The target is a Bacillota protein annotated as methionyl-tRNA formyltransferase, possibly just one domain of it. The site spans loops, strands and a little helix, mixing hydrophobic side chains with charged ones.

Target sequence: MNIEIEPLFTERVDFDTFSKSDLRAVKIVNCEEVPKSSKLLKFTLDDGTNDERIILSGIKEFYRPEELIGKNVIAILNLPPRNMMGMESNGMLLSFECKVDGKEIVKLSFIDDGVIPGSKLY

Starting nanobody: QVQLVESGGGLVQAGGSLRLSCAASGRTFGLDAFGWFRQAPGKEREIVGAIDELLDSIYYADSVRGRVTISRDYAQNTVYLQMNSLKPEDTAVYYCAAVHRHYYGPVTEPSTYRYWGQGTQVTVSS

Modelled complex:
């Protein structure tokens, strides 16, 4: 079994810079394919507020929408909004990736069901 | 862990053509955006064009629109910039840039890219 993983860091980051990232547990309330997109899924997320949060993610090749609904994942919420396929995406879902026997593996950052949406990751 | 090597630069007369190549090696899986940038002496590095695999789109700067074509050979891990109808103002060092998926930011911005080549000189004589 041949496993390829990106080597560890070459630069250190200071804690104040790391602490500026707003990392949260979010619950996937809905997930759907984006019309005319080969790679995007549209996520409707519970971020612990009363407002729905929309994030688009290029992981369509690795997941079907129905297997993701109800799952909890980690997201960074305070990236500037990004316009993708005419929609505003507010944040980014965090994923793990590696290559196994020449095949790319991408996994979302699934977390325990007991983590309350909106909980801050430190 | 990703190396980008540009080639295909050189001296060409105005009105001529060149095809630049950018060969990627190392951890090339998951590279989902590629940009071509150029820098003339005394100027800032500027976008020429980019492939955005995430959005299924290709961007070209207005200064080169209609004269360049970007393409990718997935089997060779190579990105090309075909430049036609070259002008003296196209004289610059041309850089290839790439970044893995999960990049955040416009493909037109140098800060979006993590990996850069060393550059190849293009000189267009009048």
């Amino acid at each position: 079994m041949n496993i390829e993983i990106e080597p560890l860091f070459t630069e250190r980051v200071d804690f104040d810079t790391f602490s500026k990232s707003d990392l949260r547990a979010v619950k996937i309330v809905n997930c759907e394919e984006v019309p005319k997109s080969s790679k995007l899924l549209k996520f409707t997320l519970d971020d612990g507020t009363n407002d729905e949060r929309i994030i688009l993610s290029g992981i369509k090749e690795f997941y079907r929408p129905e297997e993701l609904i109800g799952k909890n994942v980690i997201a960074i919420l305070n990236l500037p909004p990004r316009n993708m396929m005419g929609m505003e995406s507010n944040g980014m879902l965090l994923s793990f990736e590696c290559k196994v026997d020449g095949k790319e593996i991408v996994k979302l950052s699934f977390i325990d069901d007991g983590v309350i949406p909106g909980s801050k990751l430190y | 862990q990703v190396q980008l090597v540009e080639s295909g630069g050189g001296l060409v007369q105005a009105g001529g053509s060149l095809r630049l190549s950018c060969a990627a090696s190392g951890r090339t899986f998951g590279l989902d955006a590629f940009g071509w940038f150029r820098q003339a002496p005394g100027k800032e590095r500027e976008i020429v064009g980019a492939i955005d695999e995430l959005l299924d789109s290709i961007y070209y700067a207005d200064s080169v629109r209609g004269r360049v074509t970007i393409s990718r050979d997935y089997a060779q891990n190579t990105v090309y910039l075909q430049m036609n109808s070259l002008k003296p103002e196209d004289t610059a060092v041309y850089y290839c840039a790439a970044v893995h998926r999960h990049y955040y930011g416009p493909v037109t911005e140098p800060s979006t890219y993590r990996y850069w080549g060393q550059g190849t000189q293009v000189t267009v004589s009048s």

All structures and outcomes here are computed predictions, plausible but untested by experiment. Numbering is sequential along each chain, not by an antibody scheme.

In the starting nanobody's CDR1, Arg27 pairs with target Glu6 and Glu97, and Phe29 rests near target Lys99. In CDR2, Leu54 and Leu55 lean on target Met84, and Asp56 hydrogen-bonds to target Ser38. In CDR3, Arg101 pairs with target Glu104, while Tyr103 and Tyr104 sit against target Arg82.

Trial 1, F29Y+Y104V, is expected to reduce affinity. Tyr29 keeps target Lys99 and Glu104 but loses Cys98. Val104 gives up the tyrosine's hydrogen bond to target Pro80 and sits against target Leu40, Leu56 and Met84 instead. Binder Tyr103 also loses its backbone bond, suggesting that CDR3 is seated less well.

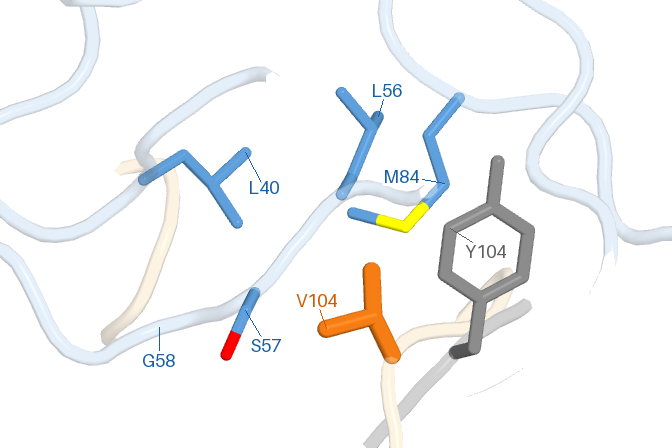
Y104V near target Leu40, Leu56 and Met84, with the old binder overlaid on the new pose, the old side chain gray, the new one orange and target residues blue. In every panel, a dashed line is a polar contact in that particular model; a bond that most other predictions lack is treated as absent in the text.

With H102Y+Y104V in trial 2, predicted binding is reduced. Tyr102 settles against target Met92, which histidine only grazed, but Val104 hardly reaches target Pro80 and Arg82. Valine is probably too short to replace the ring, though neither trial isolates it.

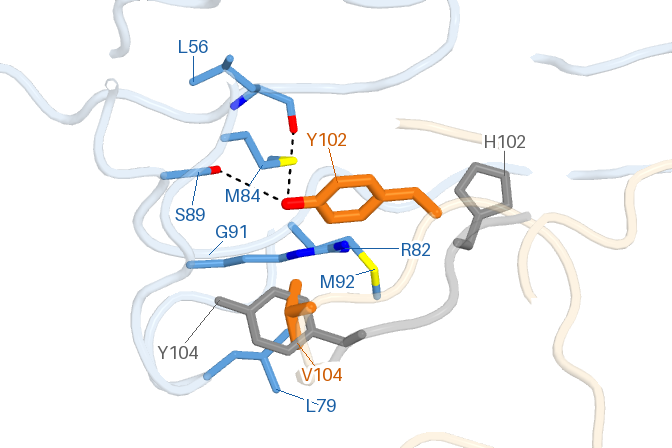
H102Y+Y104V with target Leu79, Arg82 and Met92.

Trial 3 makes L54D+G105A and is expected to hurt badly. No reliable complex emerges, so the new contacts are unknown. Binder Leu54 lay against target Leu40 and Met84, where burying a carboxylate would plausibly be costly.

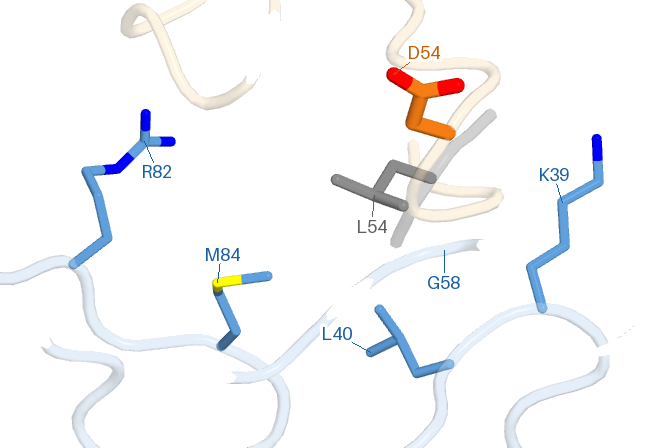
L54D with target Lys39, Leu40 and Met84.

F29I+D56H, in trial 4, sharply reduces predicted binding. The swaps remove the ring beside target Lys99 and the carboxylate bonded to target Ser38. Without a dependable pose, neither can be singled out.

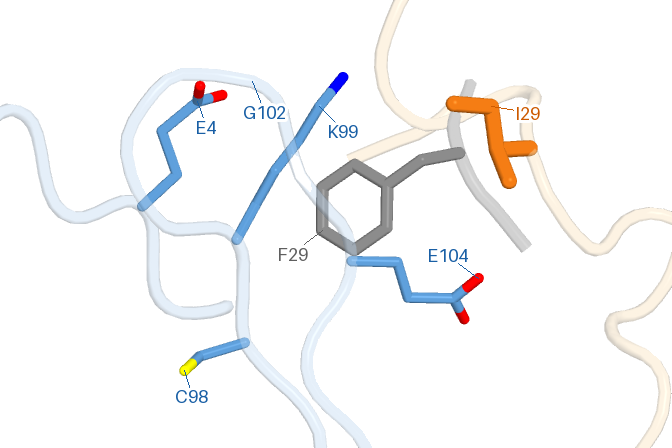
F29I with target Cys98, Lys99 and Glu104.

Trial 5, E53D+H102F, is expected to enhance affinity. Binder residue 53 only brushes target Lys39 either way. Phe102, however, nestles against target Ile59, Ser95 and Val106, where histidine made only glancing contacts nearby, and binder Phe29 gains target Glu4. A nonpolar ring likely suits this largely hydrophobic patch. Both swaps are carried forward as the best design so far.

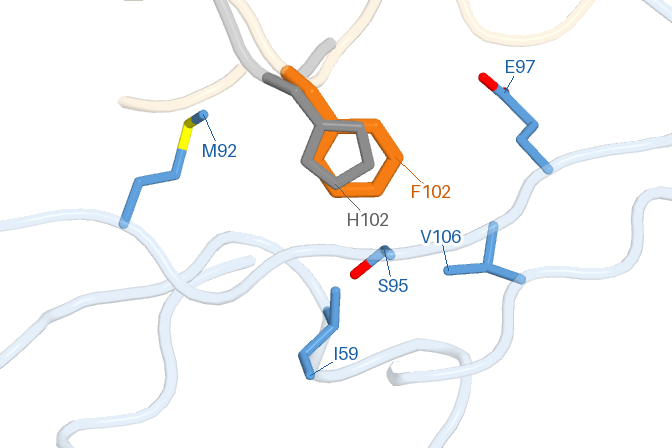
H102F with target Ile59, Ser95 and Val106.

In trial 6, L55V+D56N is expected to hurt relative to that design. Val55 keeps target Met84 and adds Met85, but Asn56 loses the hydrogen bonding to target Ser38. That loop may prefer a charged acceptor to a neutral amide.

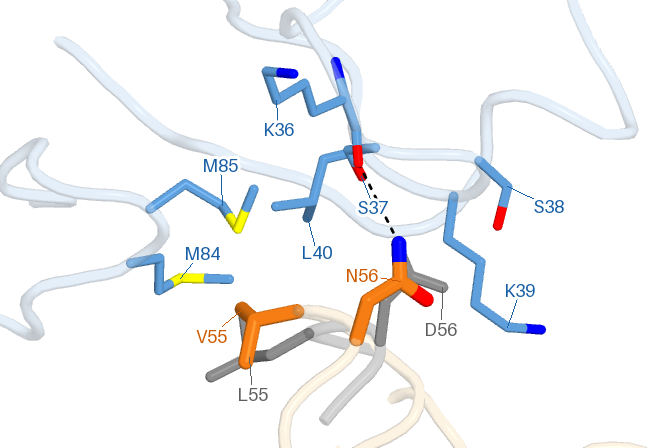
L55V+D56N with target Ser38, Met84 and Met85.

Trial 7 brings L55D+V107P, and predicted binding falls steeply. Asp55 shifts from target Met84 to Met85, Pro107 grazes target Arg82, and binder Tyr103 loses its backbone bond to that arginine. Either the charge beside the methionines or a stiffer CDR3 could be responsible.

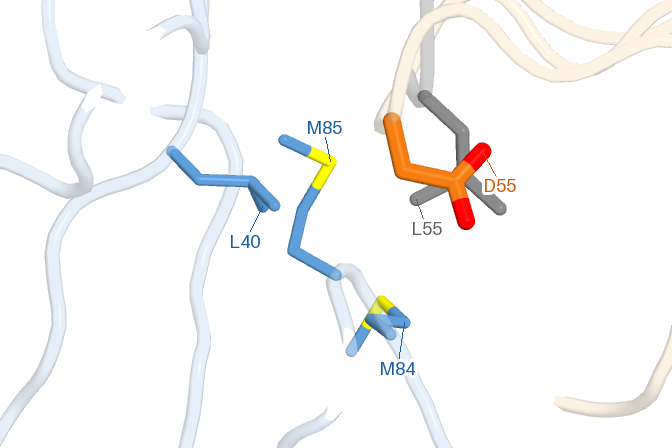
L55D with target Leu40, Met84 and Met85.

F29V+L54K, trial 8, is expected to reduce affinity. Val29 retains only target Lys99, and Lys54 keeps target Leu40 but loses Met84. CDR3 contacts change too, with binder Phe102 leaving target Ile59, so the cost may reflect thinner hydrophobic packing overall.

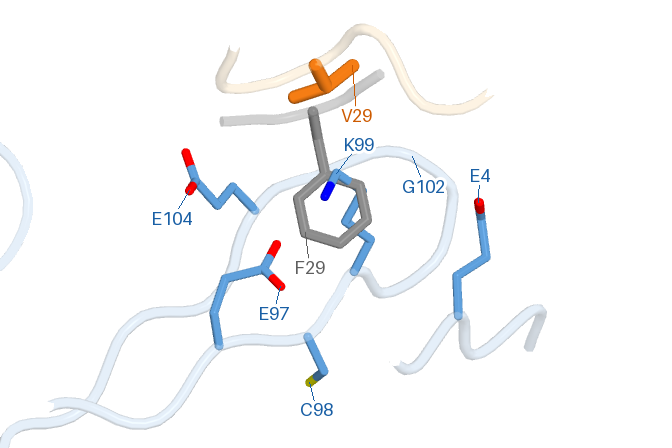
F29V with target Glu4, Cys98, Lys99 and Glu104.

For G30R+L55D in trial 9, predicted binding is greatly reduced. Arg30 forms a salt bridge to target Glu61 in place of glycine's backbone bond to target Glu104. Asp55 again leaves target Met84, and binder Phe102 loses target Ile59. New ion pairs apparently cannot repay these losses.

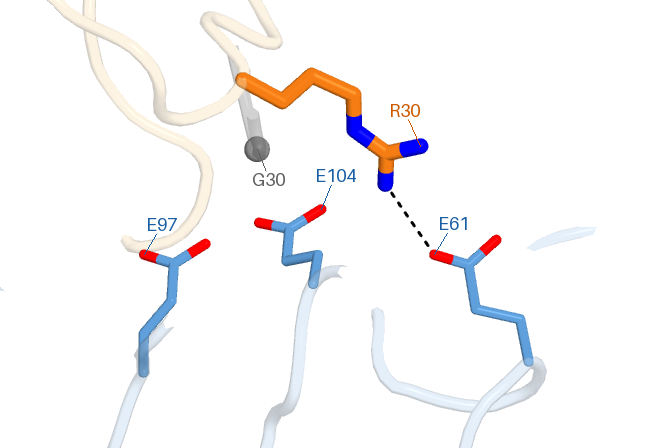
G30R with target Glu61, Glu97 and Glu104.

Trial 10, L55D+R101T, is expected to hurt severely, and the nanobody cannot be placed with confidence. In the best design so far, Arg101 lies against target Phe62 and Val106 while pairing with Glu97 and Glu104. Threonine has neither the reach nor the charge for that, although Asp55 is also suspect.

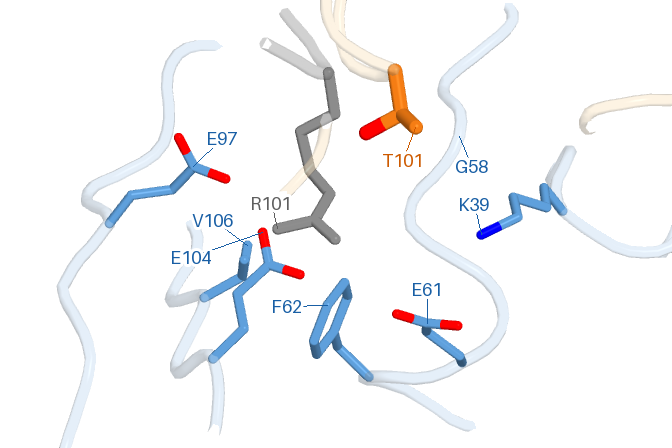
R101T with target Phe62, Glu97, Glu104 and Val106.

L54F+R101N in trial 11 also lowers predicted binding drastically, leaving no trustworthy pose. Asparagine cannot reproduce the arginine's salt bridges, and phenylalanine may fit poorly where leucine met target Leu40 and Met84.

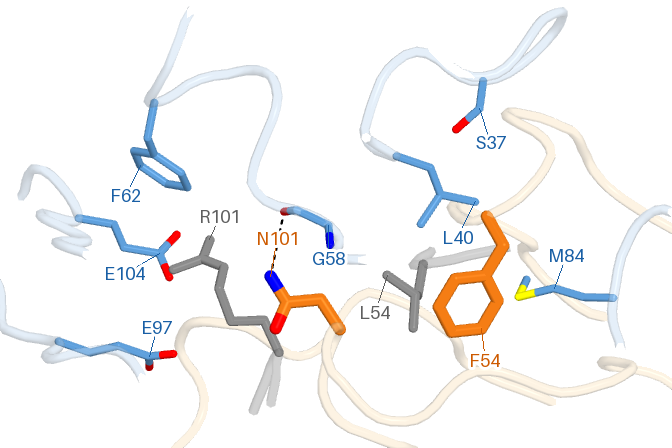
L54F+R101N with target Leu40, Met84, Glu97 and Glu104.

Trial 12 combines R101M+G105W and is expected to reduce affinity greatly. Again the binding mode is uncertain. Methionine is long but uncharged, which hints that the charge matters, but a tryptophan in place of glycine could also crowd target Arg82.

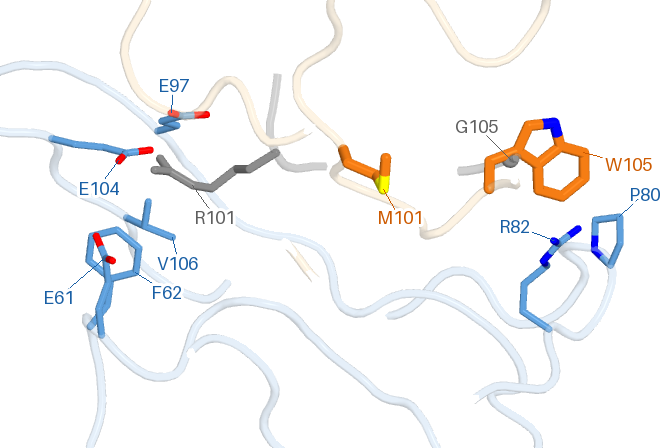
R101M+G105W with target Phe62, Arg82, Glu97 and Glu104.

With D53Y+Y104R in trial 13, predicted binding is reduced. Tyr53 and Arg104 make backbone bonds to target Lys39 and Arg82, respectively. Yet the old ring's packing on target Leu79 and Pro80 disappears, and CDR2 loses some contact with target Met84 and Ser38. A positive side chain may also sit uneasily near target Arg82.

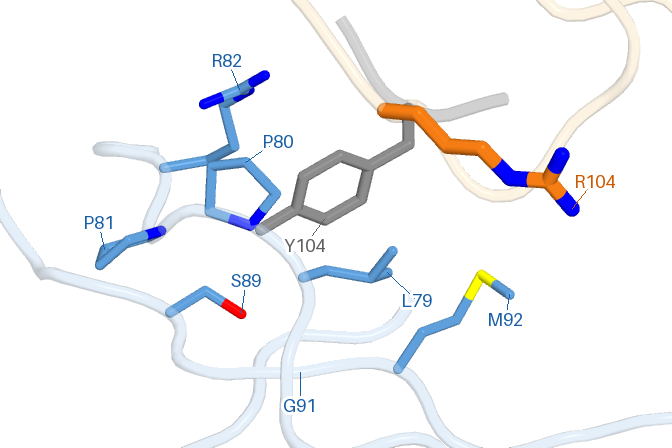
Y104R with target Leu79, Pro80 and Arg82.

Trial 14, G30H+L55W, is expected to hurt considerably. Trp55 spreads over target Leu56, Arg82, Met84 and Ser89, but binder Leu54 loses Met84, and His30 lacks glycine's backbone bond to target Glu104. The large ring may win its contacts at its neighbor's expense.

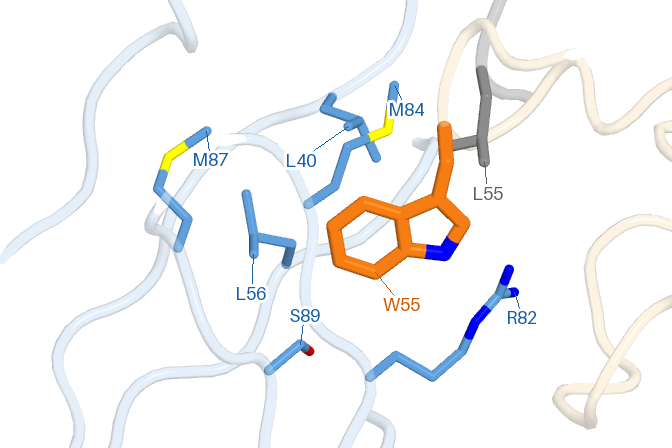
L55W with target Leu56, Arg82, Met84 and Ser89.

F102M+Y104N, in trial 15, leaves predicted binding much reduced. Met102 only skims target Gly58 and Met92, vacating the Ile59 and Val106 patch, while Asn104 holds on to target Leu79 alone. The rings probably supply a shape that these replacements cannot.

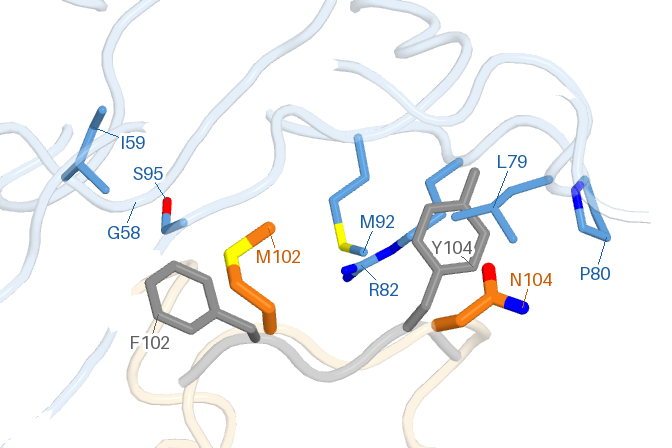
F102M+Y104N with target Ile59, Leu79, Pro80 and Met92.

In trial 16, F29P+D32S leaves predicted binding about unchanged, and the swaps are not kept. Pro29 loses nearly all of the ring's packing, and Ser32 drops the salt bridge to target Lys39. New contacts may compensate: binder Gly30 bonds to target Glu97, and binder Arg101 trades that glutamate for target Gly58 and Glu61.

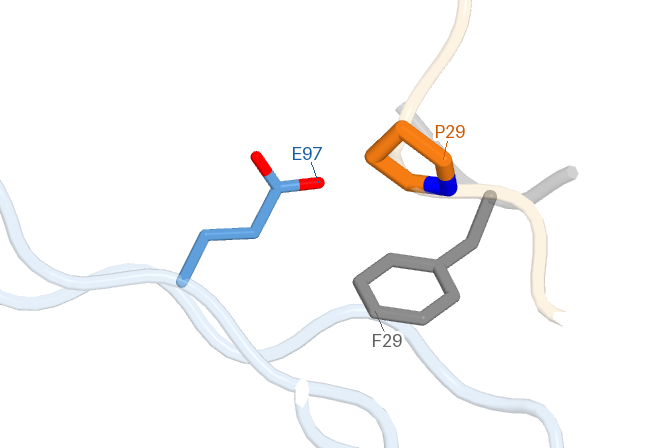
F29P near target Glu97, with the old binder overlaid on the new pose.

Trial 17, R27E+G105Y, is expected to reduce affinity. Glu27 loses the arginine's salt bridges to target Glu6 and Glu97, while Tyr105 hardly engages target Arg82. Charge reversal beside an acidic patch is the likelier cause, even though binder Arg114 picks up target Glu6.

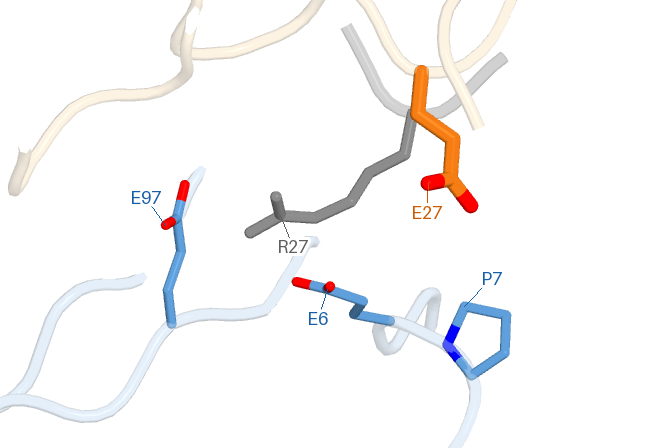
R27E with target Glu6, Pro7 and Glu97.

Trial 18 makes D56E+T112V, and predicted binding is improved. Glu56 preserves the hydrogen bonding to target Ser38 and now also rests against Ser38 and Lys39, while binder Tyr104 gains target Met92. Binder residue 112 makes no lasting contact before or after, so glutamate's extra reach is the simpler explanation, though it is not isolated. Both swaps are kept.

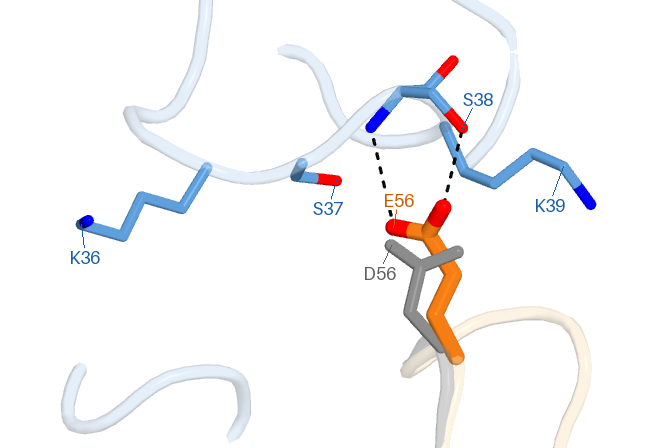
D56E with target Lys36, Ser37, Ser38 and Lys39.

The best design overall carries E53D+D56E+H102F+T112V. Its predicted binding is much improved over the start, with moderate confidence in the modelled interface.

Final sequence: QVQLVESGGGLVQAGGSLRLSCAASGRTFGLDAFGWFRQAPGKEREIVGAIDDLLESIYYADSVRGRVTISRDYAQNTVYLQMNSLKPEDTAVYYCAAVHRFYYGPVTEPSVYRYWGQGTQVTVSS

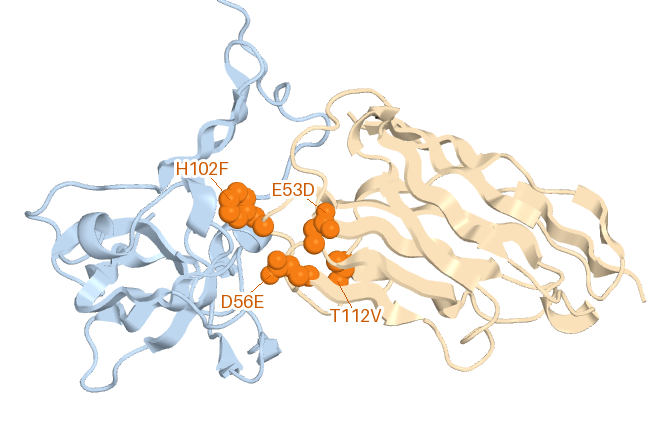
The whole final complex, with the target pale blue, the binder pale orange and the side chains changed by E53D+D56E+H102F+T112V as orange spheres.

Against this target, the predictions favor a CDR3 with arginine at 101 for target Glu97 and Glu104, phenylalanine at 102 for target Ile59 and Val106, and tyrosine at 104 to pack and hydrogen-bond around target Pro80. In CDR2 they favor leucines at 54 and 55 on target Met84, and an acid at 56, probably best as glutamate, for target Ser38. In CDR1, arginine at 27 suits the acidic patch and glycine at 30 supplies a backbone bond, while positions 29 and 32 appear more negotiable.

Since the swaps all come in pairs, the cautions are inferences too. The predictions argue against charges at binder positions 54 and 55, bulky replacements there or at 30 and 105, removing the positive charge at 27 or 101, and giving up the rings at 102 and 104.